Side-chain replacements in an antibody Fv against a Phenylobacterium DUF4180 protein

The surface covered by the binder consisted of two helical stretches and their adjoining loops on a DUF4180 domain-containing protein from Phenylobacterium. All structures and binding outcomes here were computed, and none was checked by experiment.

Target sequence: MSRRPTILSGVPVLVLADLPGRGDATDIVGAALEVGARWIALGADRLPGGFLDLSTGVAGEIAQKCVNYGVGLAVLGDLSAAAERLAPLRDWMRESNRGRHVWFLADEAELAVQLASKAEG

Starting heavy and light variable domains: VH: EVQLVESGGGLVKPGGSLRLSCAASGFTINGKILSWVRQTPEKRLEWVATIPPYGGLTYFPDSVQGRFTISRDNAKNSLYLQMNSLRAEDTAVYYCARSKFPKYGIVISSWGQGTTVTVSS VL: DIVMTQTPLSLSVTPGQPASISCKSSQSVLSSGGNSELNWYLQKPGQSPQLLIYLASNRASGVPDRFSGSGSGTDFTLKISRVEAEDVGVYYCLQDYTPSLTFGGGTKVEIK

Numbering runs sequentially along each chain, and binder residues are marked heavy or light. At the start, the heavy chain lay against target L33, N68 and Y69, while light CDR-L1 met target R22, D24, E61 and K65. Each variant was made from, and compared with, the best design up to that point, called the reference.

Light G33S replaced a CDR-L1 glycine that only grazed target R22 and D24. The predicted hold on the target loosened sharply. No reliable pose emerged, so contacts could not explain the loss, though this version of the loop may have needed glycine's flexibility.

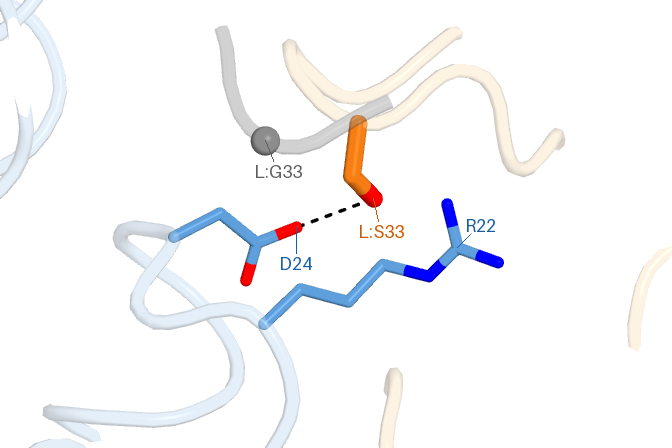
Light G33S near target R22 and D24, with the old side chain gray, the new one orange and target residues blue. Here and below, any dashes link polar atoms that lie close in one sampled model; the text counts only contacts that most of the models share.

Heavy Y104E changed a CDR-H3 tyrosine that rested on target G21. The binder was predicted to hold on more loosely than the reference. Its placement was uncertain, but the added negative charge may have been unwelcome near target D27.

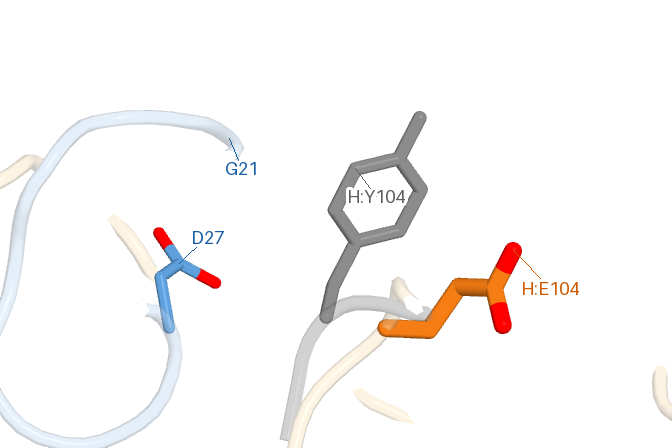
Heavy Y104E with target G21 and D27.

Light L30F enlarged a CDR-L1 leucine that had no consistent contact with the target. The computed binding call was a large loss. The complex could not be modeled with confidence; possibly the ring disturbed the packing that supported the loop.

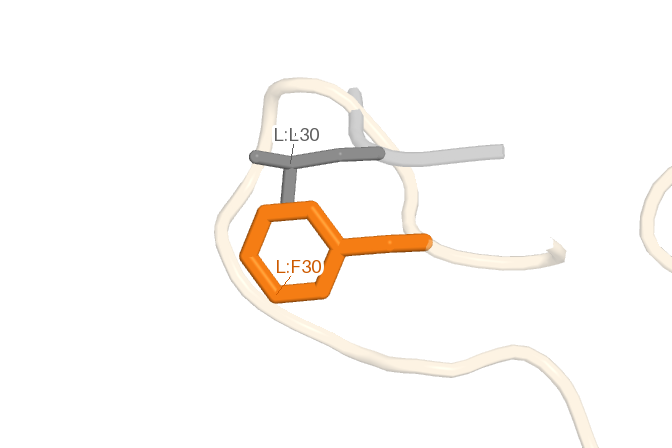
Light L30F, with no target residue close enough to be drawn.

Light S32Y and G33S came together. Light S32 had hydrogen-bonded to target E61 through both backbone and side chain, while light G33 had brushed target R22 and D24. The variant showed better predicted binding and became the reference, carrying both replacements forward. The tyrosine hydrogen-bonded to the backbone of target G23 and A25 and packed against those residues and D24, P48, V58, E61 and I62. Light S33 bonded to the target R22 backbone, although light G34 lost its bond to that residue. Since G33S alone had fared badly, the tyrosine evidently made the difference, probably by filling a partly hydrophobic pocket. Whether the serine helped remained unresolved.

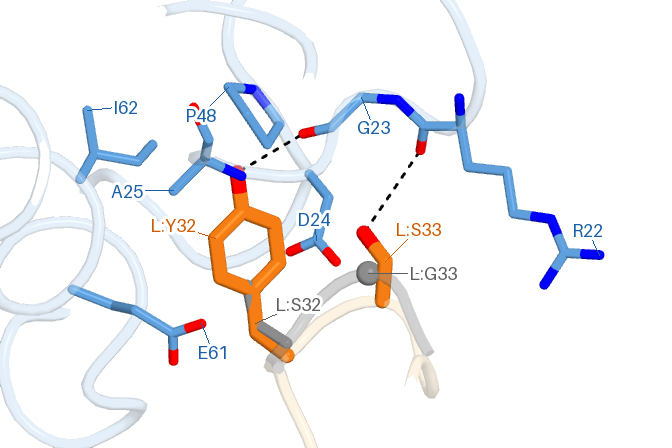
Light S32Y and G33S among target G23, D24, A25, P48, E61 and I62.

Light S31I and S33E replaced two serines, the first hydrogen-bonded to target D24, the second lying against it and bonded to the target R22 backbone. The pair was predicted to reduce binding greatly. No dependable pose was found. Losing a hydroxyl and adding a carboxylate beside an aspartate were both plausible causes, but they could not be separated.

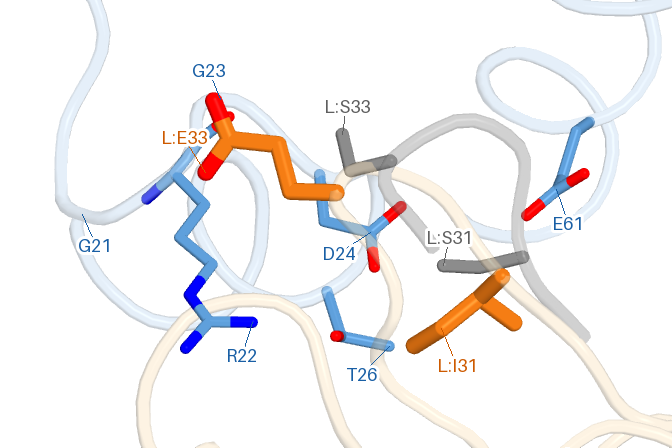
Light S31I and S33E, overlaid on the earlier pose, near target R22, D24 and E61.

Light S33P changed only the serine that touched target R22 and D24. The variant lost much of its modeled affinity. Its pose was again unresolved; proline removes both the hydroxyl and the backbone NH, and may have forced an unsuitable bend in the loop.

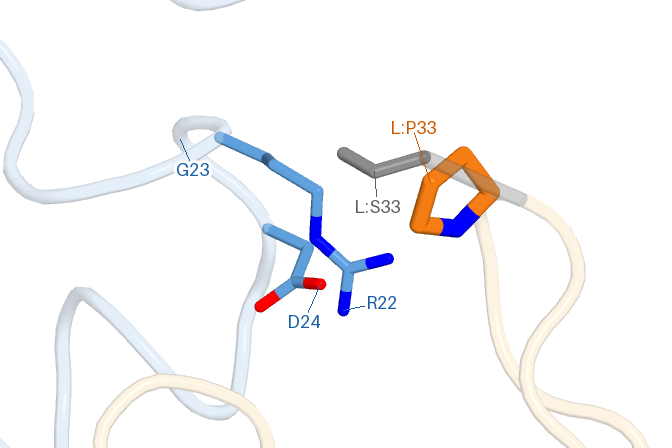
Light S33P beside target R22, G23 and D24.

Heavy F101Y added a hydroxyl to a CDR-H3 ring that lay on target L33 and E34. The predicted hold tightened, and the replacement joined the reference. The ring kept the same partners, while new hydrogen bonds appeared from light S33 to target D24 and from light Y97 to target E61. Local contacts did not explain the gain, though tyrosine may suit a boundary between hydrophobic and charged surface.

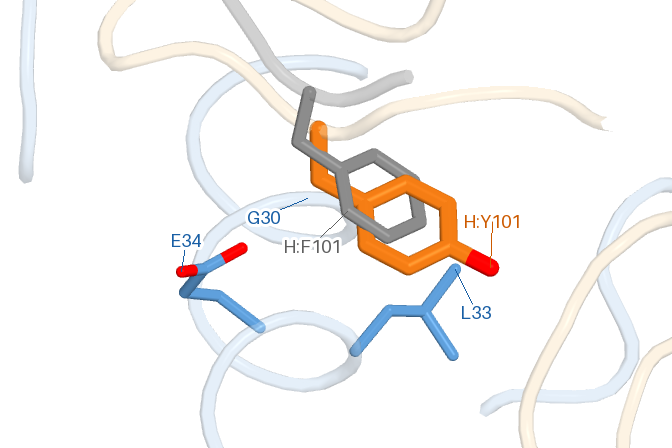
Heavy F101Y against target G30, L33 and E34.

Heavy G55K put a long side chain on a CDR-H2 position with no lasting target contact. The binder was predicted to hold on more tightly than the reference, and this replacement was also kept. The lysine packed against target G70, and neighboring heavy Y54 gained contact with target L33 and A37, including a hydrogen bond to the A37 backbone. Better seating of CDR-H2 apparently outweighed the loss of three light-chain hydrogen bonds to target E61 and K65. No salt bridge was seen for the lysine.

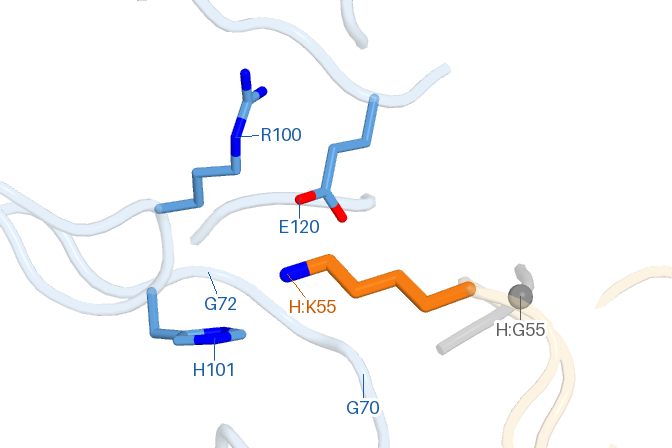
Heavy G55K near target G70, R100, H101 and E120.

Heavy G105P replaced a CDR-H3 glycine whose backbone hydrogen-bonded to target D27. The modeled binding call was a large loss. The proline scarcely reached target T26 and Y69, the binder shifted, and heavy Y54 lost its bond to target A37 and its packing on G70 and V71. Proline has no backbone NH to donate and restricts the chain, either of which could have unseated the loop.

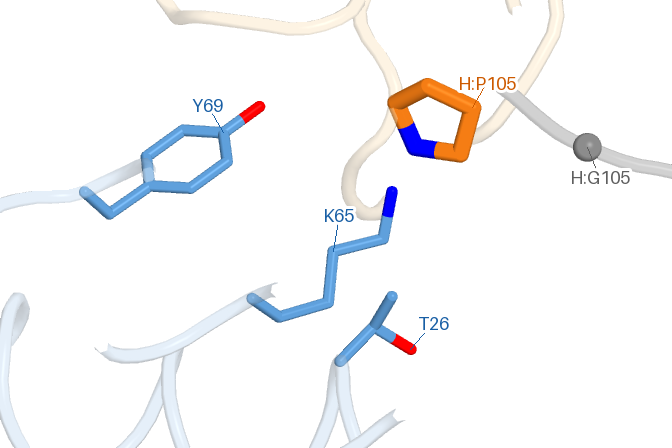
Heavy G105P near target T26, K65 and Y69, with the old binder overlaid on the new pose.

Light S33F replaced the serine that now both touched and hydrogen-bonded to target D24. The variant showed poorer predicted binding. The ring spread over target G23, D24, A25, V58, E61 and I62, while heavy Y104 traded its packing on target G21 and R22 for backbone bonds to T26 and D27. The phenylalanine covered much of the surface used by light Y32, so it probably competed for that pocket while giving up a useful hydrogen bond.

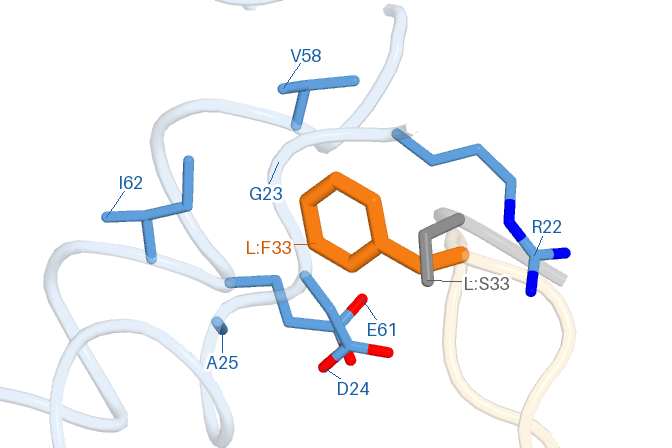
Light S33F among target D24, A25, V58, E61 and I62.

Light Y32Q exchanged the tyrosine that bonded to the target G23 and A25 backbone and packed around target P48, V58 and I62. It was predicted to reduce binding greatly. Glutamine lay against target G57 and E61, with a bond from its backbone to E61, but reproduced neither of the tyrosine's bonds to G23 and A25. Leaving the pocket empty was the likely cost.

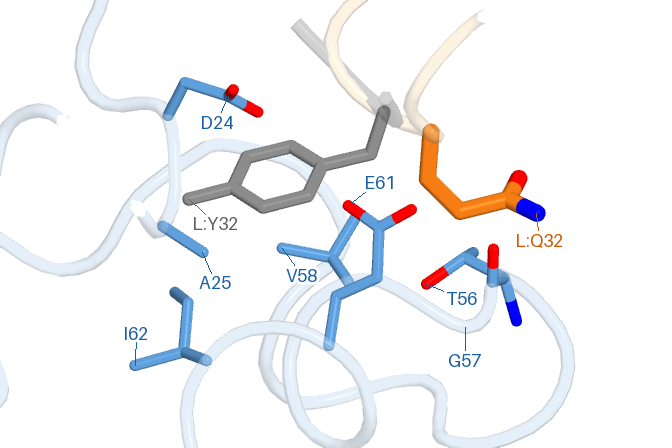
Light Y32Q with target A25, G57, V58, E61 and I62.

Heavy I33L and Y101K were combined. The CDR-H1 isoleucine had packed on target L33 and Y69, and the tyrosine on target G30, L33 and E34. Computed affinity fell steeply. The leucine retained only target Y69, and the lysine touched target G30, A31 and E34 without forming a salt bridge. Both positions lost target L33, as did heavy Y54. Uncovering that hydrophobic side chain probably mattered, but neither replacement could be blamed alone.

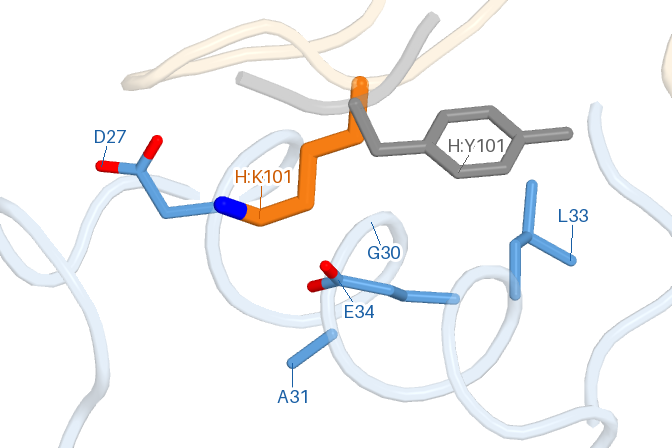
Heavy Y101K with target G30, A31, L33 and E34.

Heavy Y104Q replaced the ring that rested on target G21 and R22. The predicted hold was essentially unchanged, and the reference kept its tyrosine. Glutamine only skimmed target G21, R22 and D27, suggesting that the ring's packing contributed little. This also pointed to charge as the trouble with the similarly sized glutamate, although that had been tried in an earlier reference.

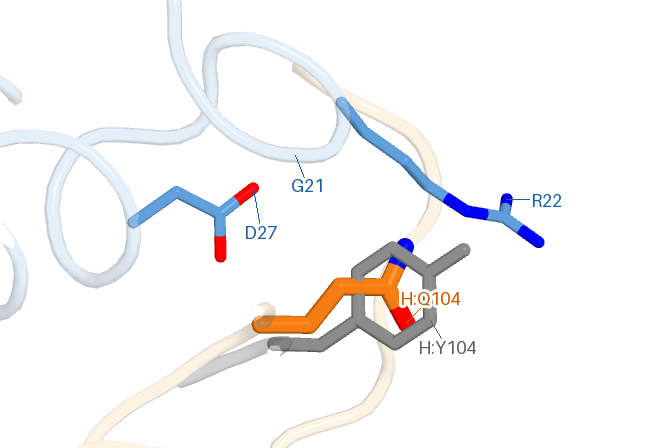
Heavy Y104Q near target G21, R22 and D27.

Light Y32R put a positive charge in place of the tyrosine lodged between target A25 and I62. The binder was predicted to hold on far more loosely than the reference. Arginine bonded to the target T56 backbone and lay along G57, V58 and E61, with no salt bridge to the glutamate. Light S33 also lost its bond to target D24. Length and charge apparently could not substitute for a ring in the pocket.

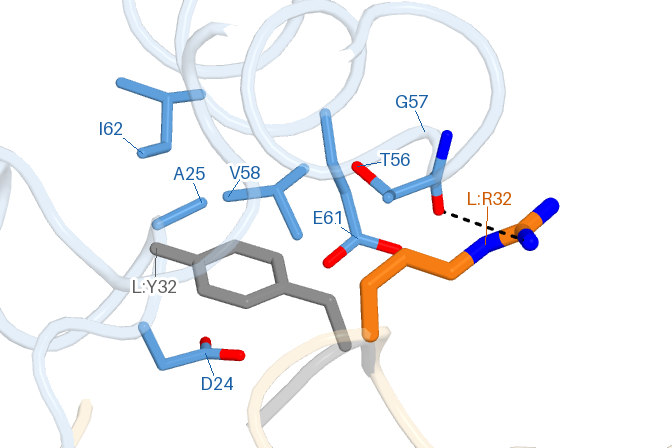
Light Y32R with target T56, G57, V58 and E61.

Light Y32T shortened the same tyrosine, which reached the backbone of target G23 and A25. The computed binding call was a loss, though a smaller one than with glutamine or arginine. Threonine touched target G57 and V58 and bonded to E61 through backbone and side chain, as the original serine had. That may have partly offset the vacant pocket, but heavy Y104 and G105 also lost target contacts.

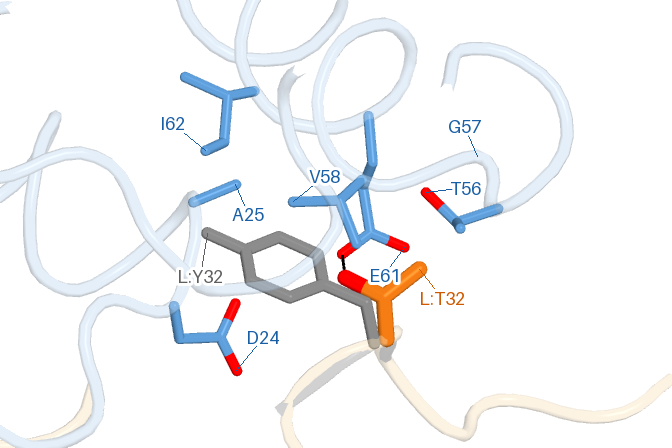
Light Y32T with target G57, V58, E61 and I62.

Heavy P52A trimmed a CDR-H2 proline that sat against target Y69. The variant showed poorer predicted binding. Alanine still touched that ring and heavy P53 joined it, but heavy L57 lost the contact and heavy Y54 lost its bond to the target G36 backbone. The proline probably helped hold the loop in shape for its neighbors.

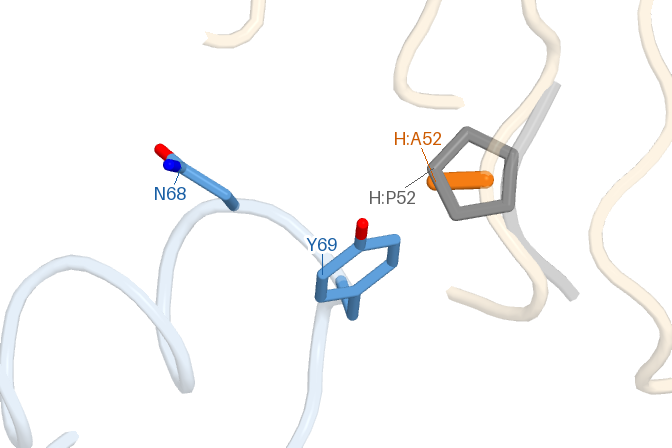
Heavy P52A beside target N68 and Y69.

The best design overall carried light S32Y and G33S with heavy F101Y and G55K. Its interface was modeled with confidence, and its predicted binding was far better than that of the starting design.

Final sequences: VH: EVQLVESGGGLVKPGGSLRLSCAASGFTINGKILSWVRQTPEKRLEWVATIPPYKGLTYFPDSVQGRFTISRDNAKNSLYLQMNSLRAEDTAVYYCARSKYPKYGIVISSWGQGTTVTVSS VL: DIVMTQTPLSLSVTPGQPASISCKSSQSVLSYSGNSELNWYLQKPGQSPQLLIYLASNRASGVPDRFSGSGSGTDFTLKISRVEAEDVGVYYCLQDYTPSLTFGGGTKVEIK

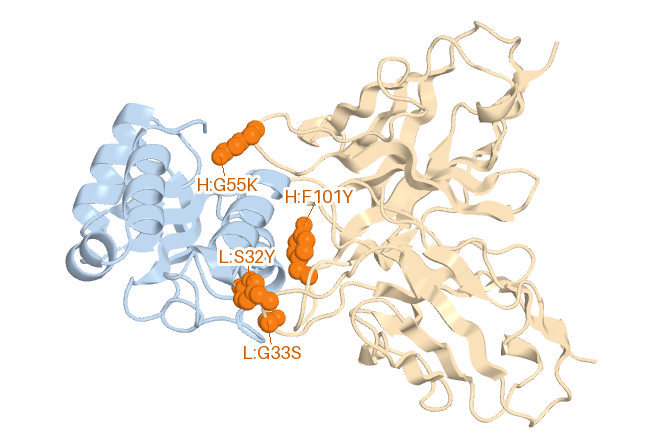
The whole final complex, with the target pale blue, the binder pale orange and side chains that differ from the start as orange spheres.

For this target, the predictions favored a binder anchored in two places. On the light side, they favored tyrosine at position 32, its ring filling the pocket by target P48, V58 and I62 and its hydroxyl reaching the G23 and A25 backbone. Alongside that tyrosine, small hydroxyl side chains at light 31 and 33 suited target D24. On the heavy side, they favored hydrophobic cover of target L33 and Y69 by I33, P52, Y54 and Y101, with lysine at heavy 55 reaching target G70 and glycine at heavy 105 bonding to target D27. Heavy 104 accepted either tyrosine or neutral glutamine.

The predictions disfavored glutamate at heavy 104, proline at light 33 or heavy 105, a second ring at light 33, and nonaromatic substitutes for light Y32. They also argued for preserving residues that appeared to shape the loops, such as heavy P52 and light L30, even where direct contact with the target was small or absent.